Client: The target is an NlpC/P60 domain-containing protein: MIEVNDLIGTPYKDHGRDKGGYDCYGLCIEVARRAGYRLDDVYYEDHSVHLSRLHAPTLNVHKIDAPKEGALLEMETHTEAGTELHIGVCLNETEFIHMTRLGCRVNRIGTFKVRGIYGIDTRL

The starting binder is: GYKMKESEKEDYEKLRKVLFKKLKEYYGKKLSEKEIEEISEKVANFIIPEFVKDASPYDVVLIMMDDLGLLPR

Consultant: All structures and mutation effects here are computed predictions, not measurements.

Client: In the first trial, does the binder's L62F variant outperform the starting design?

Consultant: No, it is predicted to bind far worse. L62, in the binder's third helix, rests against target F112. With phenylalanine there is no reliable docked arrangement, perhaps because the rigid ring fits poorly where leucine sits.

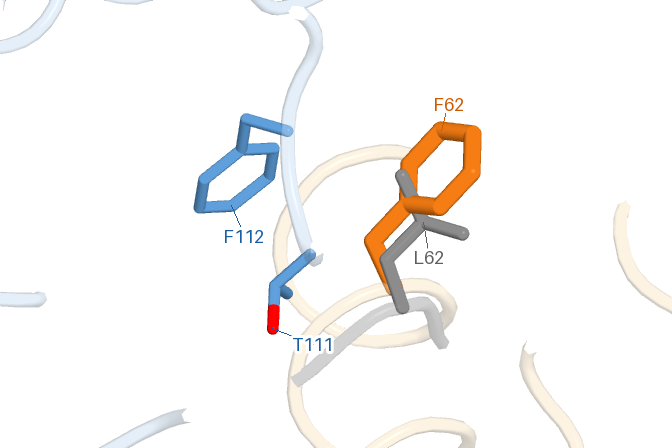
Binder L62F is shown near target T111 and F112, with the old side chain gray, the new one orange and target residues blue. Only one of the repeated predictions is pictured each time, with dashes for its possible hydrogen bonds; some don't hold up in repeat predictions, and the text doesn't count them.

Client: Would Y58I make the binder better?

Consultant: Probably not; it looks unchanged, so the starting design stays. In the third helix, tyrosine lies against target H78, T79 and E80, while isoleucine reaches only H78. The ring's extra reach seems dispensable.

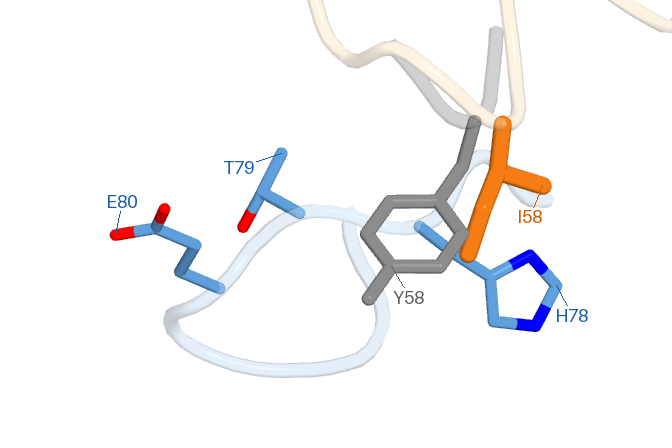
Binder Y58I is shown with target H78, T79 and E80.

Client: Would E41K with M64F hurt how this binder sticks to the target?

Consultant: No, the pair is predicted to help, giving the best design so far. Position 41, in the second helix, has no stable target contact either way. In the third helix, M64 only grazes target R105, whereas F64 settles against target L102. That hydrophobic pairing may contribute, but neither mutation is tested alone.

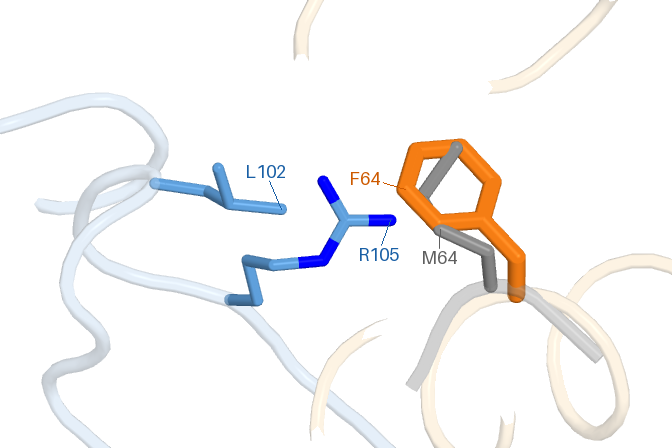
Binder M64F is shown with target L102 and R105.

Client: Estimate whether adding L71I improves, impairs or maintains binding.

Consultant: It likely improves predicted binding, and joins E41K and M64F in the best design so far. In the binder's tail, leucine leans on target T111, while isoleucine only brushes target G110 and T111. Binder D59 also loses its hydrogen bond to the target's H78 backbone, and binder D66 its packing against target R108. These contacts don't explain the gain.

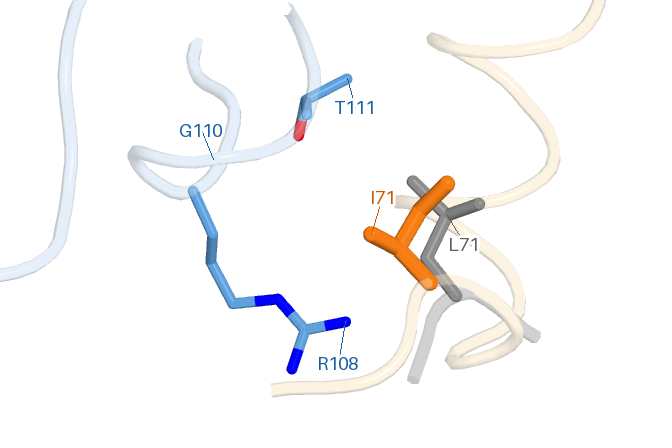
Binder L71I is shown with target R108, G110 and T111.

Client: Does the variant with F64D and R73Y outperform that design?

Consultant: No, it is predicted to underperform badly, with no dependable placement on the target. Aspartate puts a charge where F64 meets the target's hydrophobic L102, which is plausibly costly. Tyrosine removes the tail's positive charge near target R108, but the two effects can't be separated.

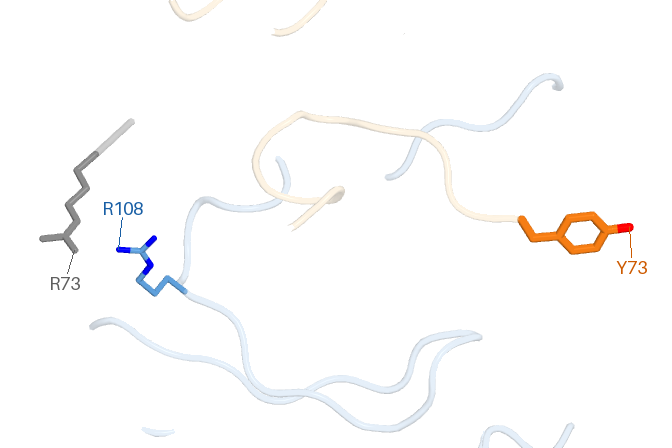
Binder R73Y is laid onto the earlier design's pose beside target R108.

Client: Would D66E make the binder better?

Consultant: Probably not; it looks far worse. D66, in the third helix, hydrogen-bonds to target N107, T111 and the R108 backbone, and forms a salt bridge with that arginine. Glutamate loses the salt bridge and the bond to target T111, while binder I63 loses its backbone bond to target N107. The charge is unchanged, so the extra methylene probably misaligns this network.

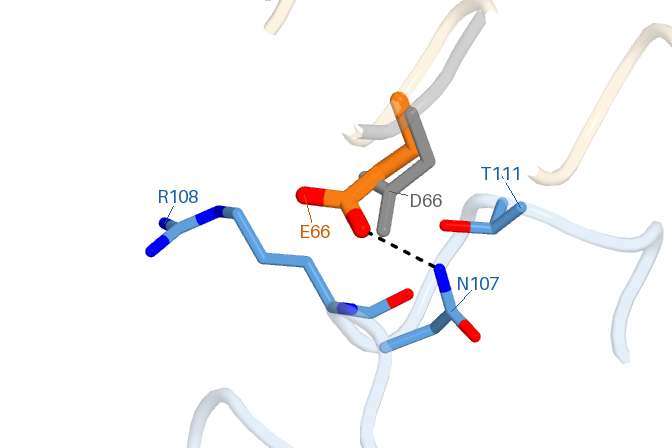
Binder D66E is shown with target N107, R108 and T111.

Client: Would D54E with S56V hurt binding?

Consultant: Yes, it's predicted to hurt greatly. In the loop before the third helix, D54 forms a salt bridge with target R101, and S56 hydrogen-bonds to the target's H78 backbone. Neither replacement holds a contact, and valine lacks serine's hydroxyl. The binder appears to shift: its P57 and D59 replace V52 and A55 against target R101, and its Y26 meets target H78.

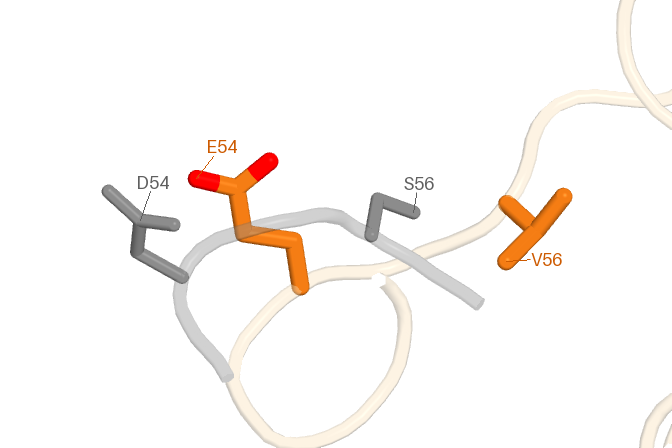
Binder S56V and D54E are shown with the old binder laid onto the new pose, and no target residue close enough to draw.

Client: What is your estimate for L62F on the best design so far?

Consultant: It is expected to impair binding severely. Here phenylalanine does sit against target F112, as leucine does. Keeping a contact evidently doesn't guarantee a good fit.

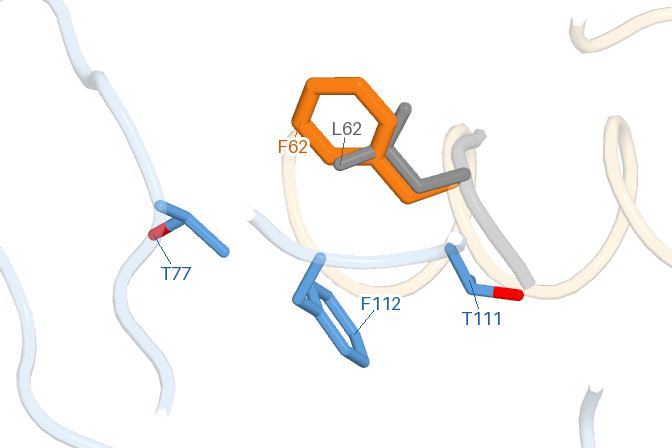
Binder L62F is shown with target T77, T111 and F112.

Client: Does the L62R variant outperform the best design so far?

Consultant: No, it is predicted to underperform. Arginine keeps leucine's contact with target F112 and adds packing and a backbone hydrogen bond at target T111, which binder I71 now also presses against. Partly burying a charge may cost more than those additions return.

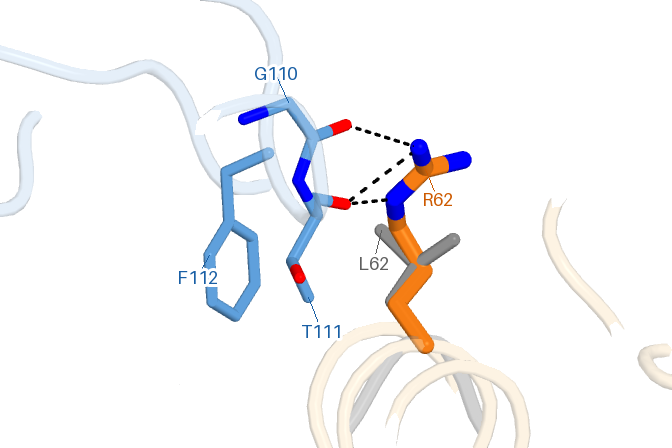
Binder L62R is shown with target G110, T111 and F112.

Client: Would K14H with Y58L make the binder better?

Consultant: Probably not; it looks worse. In the first helix, K14 skims target E80, and histidine loses that touch. L58 keeps target H78 but lets go of target T79, and binder S56 loses its bond to the target backbone. Since Y58I is tolerated earlier, that bond may matter more than the ring, though K14H could contribute.

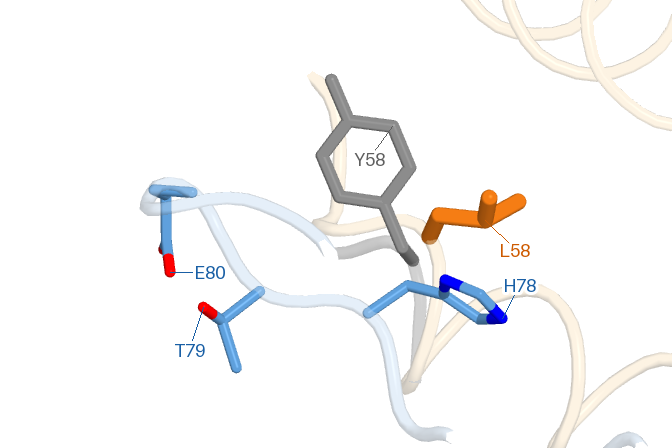
Binder Y58L is shown with target H78, T79 and E80.

Client: Would Y58R with I63R hurt how the binder sticks?

Consultant: Yes, it's predicted to hurt badly, leaving no convincing bound arrangement. Y58 lies along target H78 and T79, while I63, in the same helix, nestles among target H98, T100, R105 and F112. A long positive side chain there could crowd the site and repel target R105, but either mutation may be responsible.

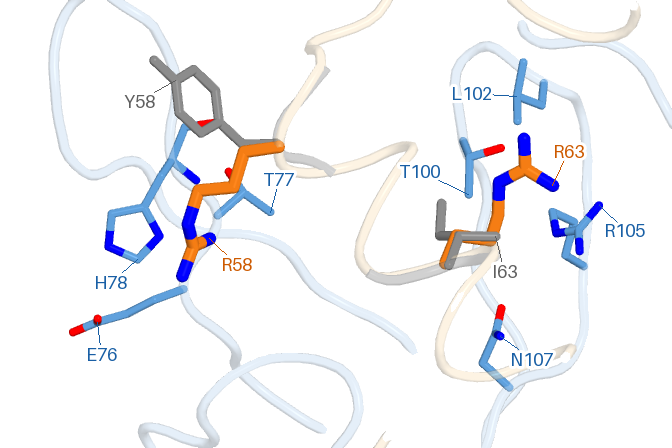
Binder I63R and Y58R are laid onto the earlier design's pose near target residues including H78, T100 and R105.

Client: Estimate whether D59Y with D66E improves, impairs or maintains binding.

Consultant: It likely impairs predicted binding sharply, and no reliable complex emerges. D59, in the third helix, sits against target T77 and F112, where tyrosine may be too bulky. However, D66E alone already disturbs the bonds around target R108, so D59Y's share is unknown.

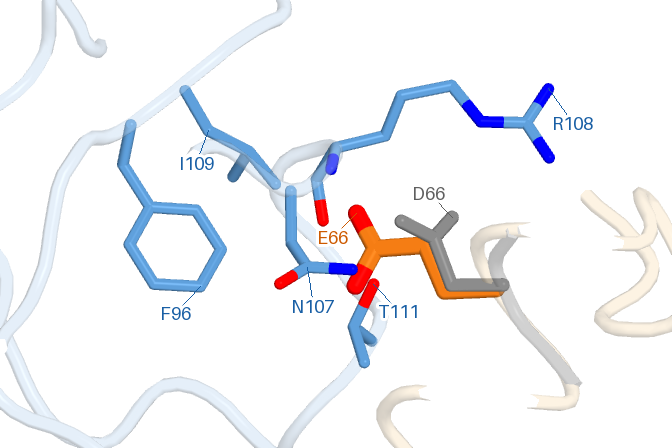
Binder D66E is laid onto the earlier design's pose near target residues including N107, R108 and T111.

Client: Does the V60Y variant outperform the best design so far?

Consultant: No, they are predicted to perform alike, so valine stays. Both side chains reach from the third helix to target L102, suggesting room for a ring. Binder D59 gains a hydrogen bond to target T77 and binder V52 leaves target R101, among other shifts that bring no net benefit.

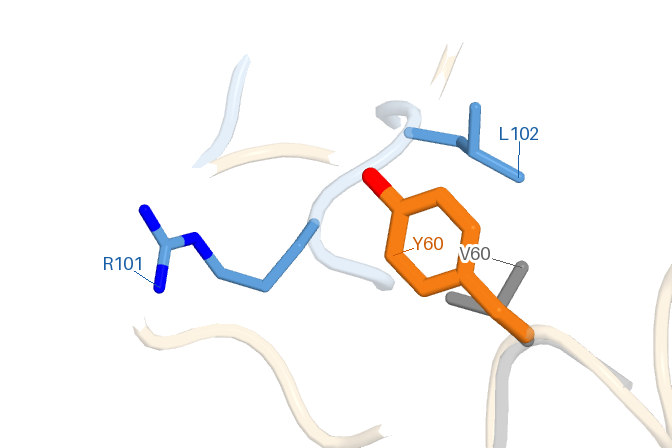
Binder V60Y is shown with target R101 and L102.

Client: Would I71N make the binder better?

Consultant: Probably not; it looks worse. Isoleucine lightly touches target G110 and T111, and asparagine only the latter. Such faint contacts explain little, though this tail position may prefer a hydrophobic residue.

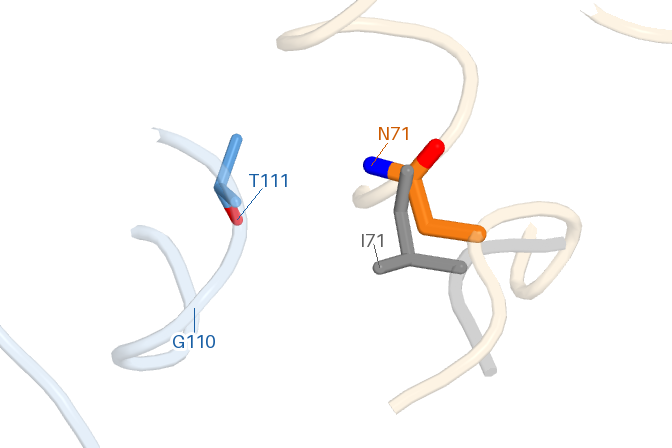
Binder I71N is shown with target G110 and T111.

Client: Would S56D with Y58G hurt binding?

Consultant: Yes, it's predicted to hurt. Aspartate trades serine's bond to the target's H78 backbone for contact with target T79. Glycine gives up tyrosine's packing against both, scarcely reaching target H78, and may also loosen the helix. Either change could account for the decline.

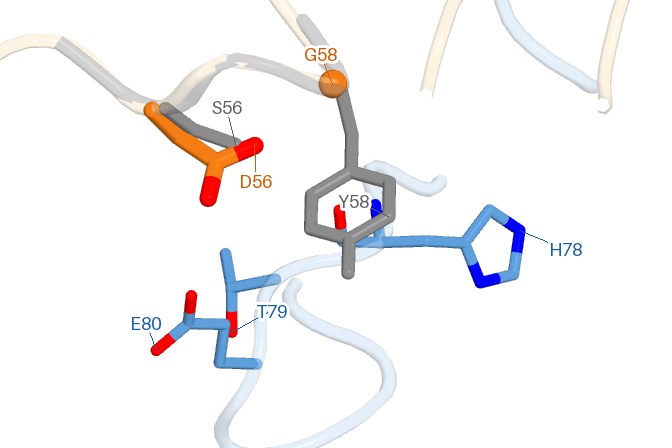
Binder S56D and Y58G are shown with target H78, T79 and E80.

Client: How do you estimate L62Y affects binding?

Consultant: It is expected to impair it heavily. Tyrosine still meets target F112, but binder D66 no longer nestles against target N107. Both aromatic replacements fare worse than flexible arginine, suggesting that this spot accommodates rings poorly.

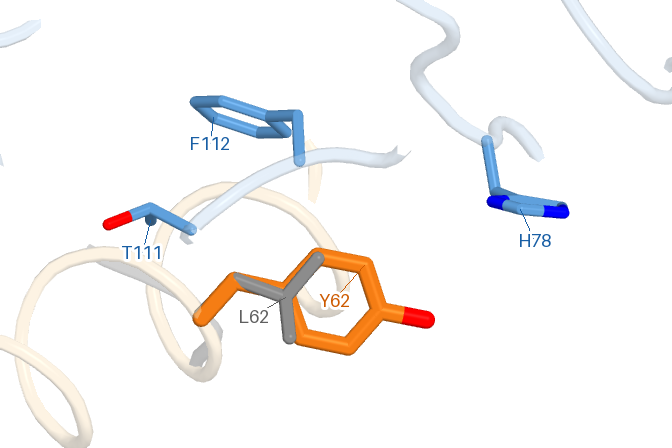
Binder L62Y is shown with target H78, T111 and F112.

Client: Does the A55E variant outperform the best design so far?

Consultant: No, it is predicted to fall far short. This loop alanine rests on target R101. Glutamate does too, but forms no salt bridge despite the opposite charge, and binder V52 loses contact with that arginine. A small side chain may let the loop sit better.

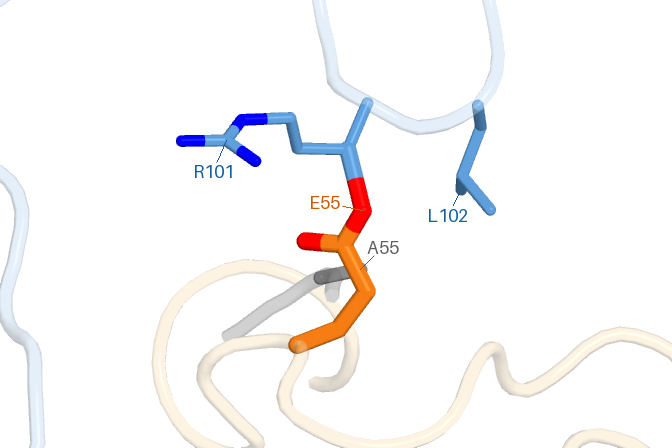
Binder A55E is shown with target R101 and L102.

Client: Would D54E with A55L make the binder better?

Consultant: Probably not; it looks much worse. E54 merely grazes target R101, losing aspartate's salt bridge. Leucine extends alanine's contact with target R101 to target L102, but binder V52 and V60 lose their respective holds on those residues. Crowding is plausible again, although neither mutation is isolated.

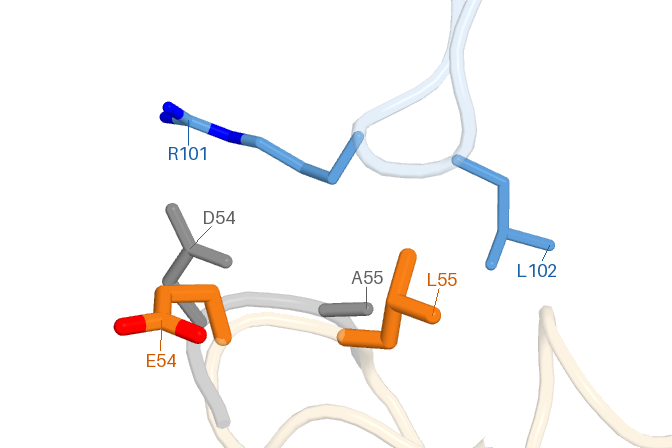
Binder A55L and D54E are shown with target R101 and L102.

Client: Would F46K hurt how the binder sticks?

Consultant: No, it is actually predicted to help, and is carried forward. Neither residue at this second-helix position holds a target contact. Elsewhere, binder Y58 moves from target T79 to T77, binder D59 swaps packing for a hydrogen bond with target T77, and binder L62 gains target T111. Similar shifts accompany V60Y without benefit, so they don't explain the improvement.

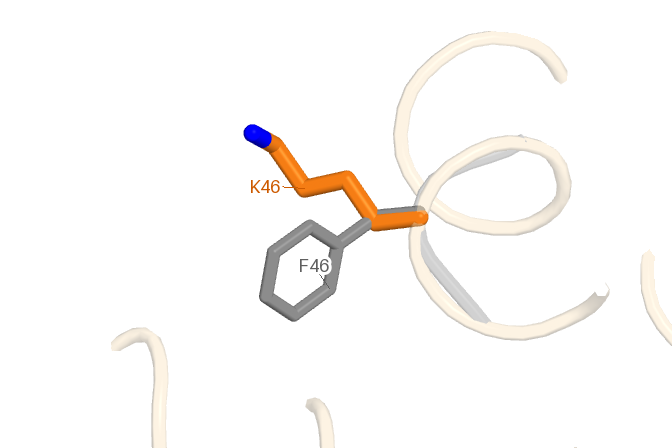
Binder F46K is shown with no target residue close enough to draw.

Client: Which design is best overall?

Consultant: The one carrying E41K, F46K, M64F and L71I, which has a confidently modelled interface and is predicted to bind far better than the start: GYKMKESEKEDYEKLRKVLFKKLKEYYGKKLSEKEIEEISKKVANKIIPEFVKDASPYDVVLIFMDDLGLIPR

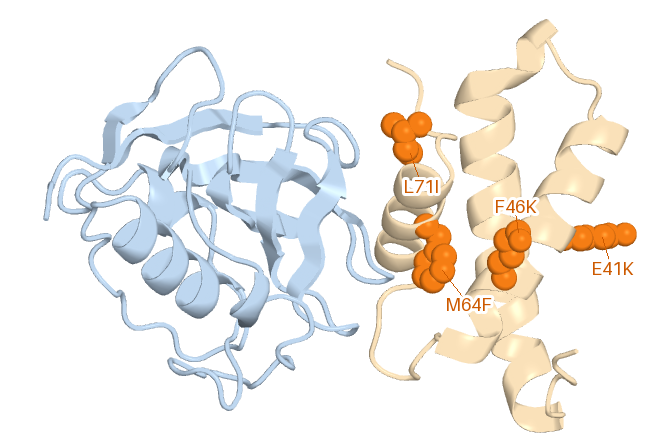
The final complex shows the target in pale blue, the binder in pale orange and side chains differing from the start as orange spheres.

Client: What does this target want from a binder?

Consultant: The predictions favor a third helix with aliphatic side chains at its center: L62 against target T111 and F112, and I63 among target H98, T100, R105 and F112. Short acidic residues flank them. Binder D66 bonds to target N107, R108 and T111, and even glutamate substitutes poorly. Binder D59 bonds to target T77 and binder D67 pairs with target R105, though neither is changed alone.

In the preceding loop, they favor small A55 against target R101, and probably D54 and S56, which are only changed in pairs. There is more freedom at binder position 58, which accepts tyrosine or isoleucine, and at 60, which accepts valine or tyrosine. They also favor binder I71, K46, and K41 together with F64, for reasons the contacts leave unclear.

They disfavor rings or arginine at binder position 62, glutamate at 55 or 66, asparagine at 71 and, less certainly, charges at 63 and 64. Preserving the fit of these side chains appears to matter more than adding contacts.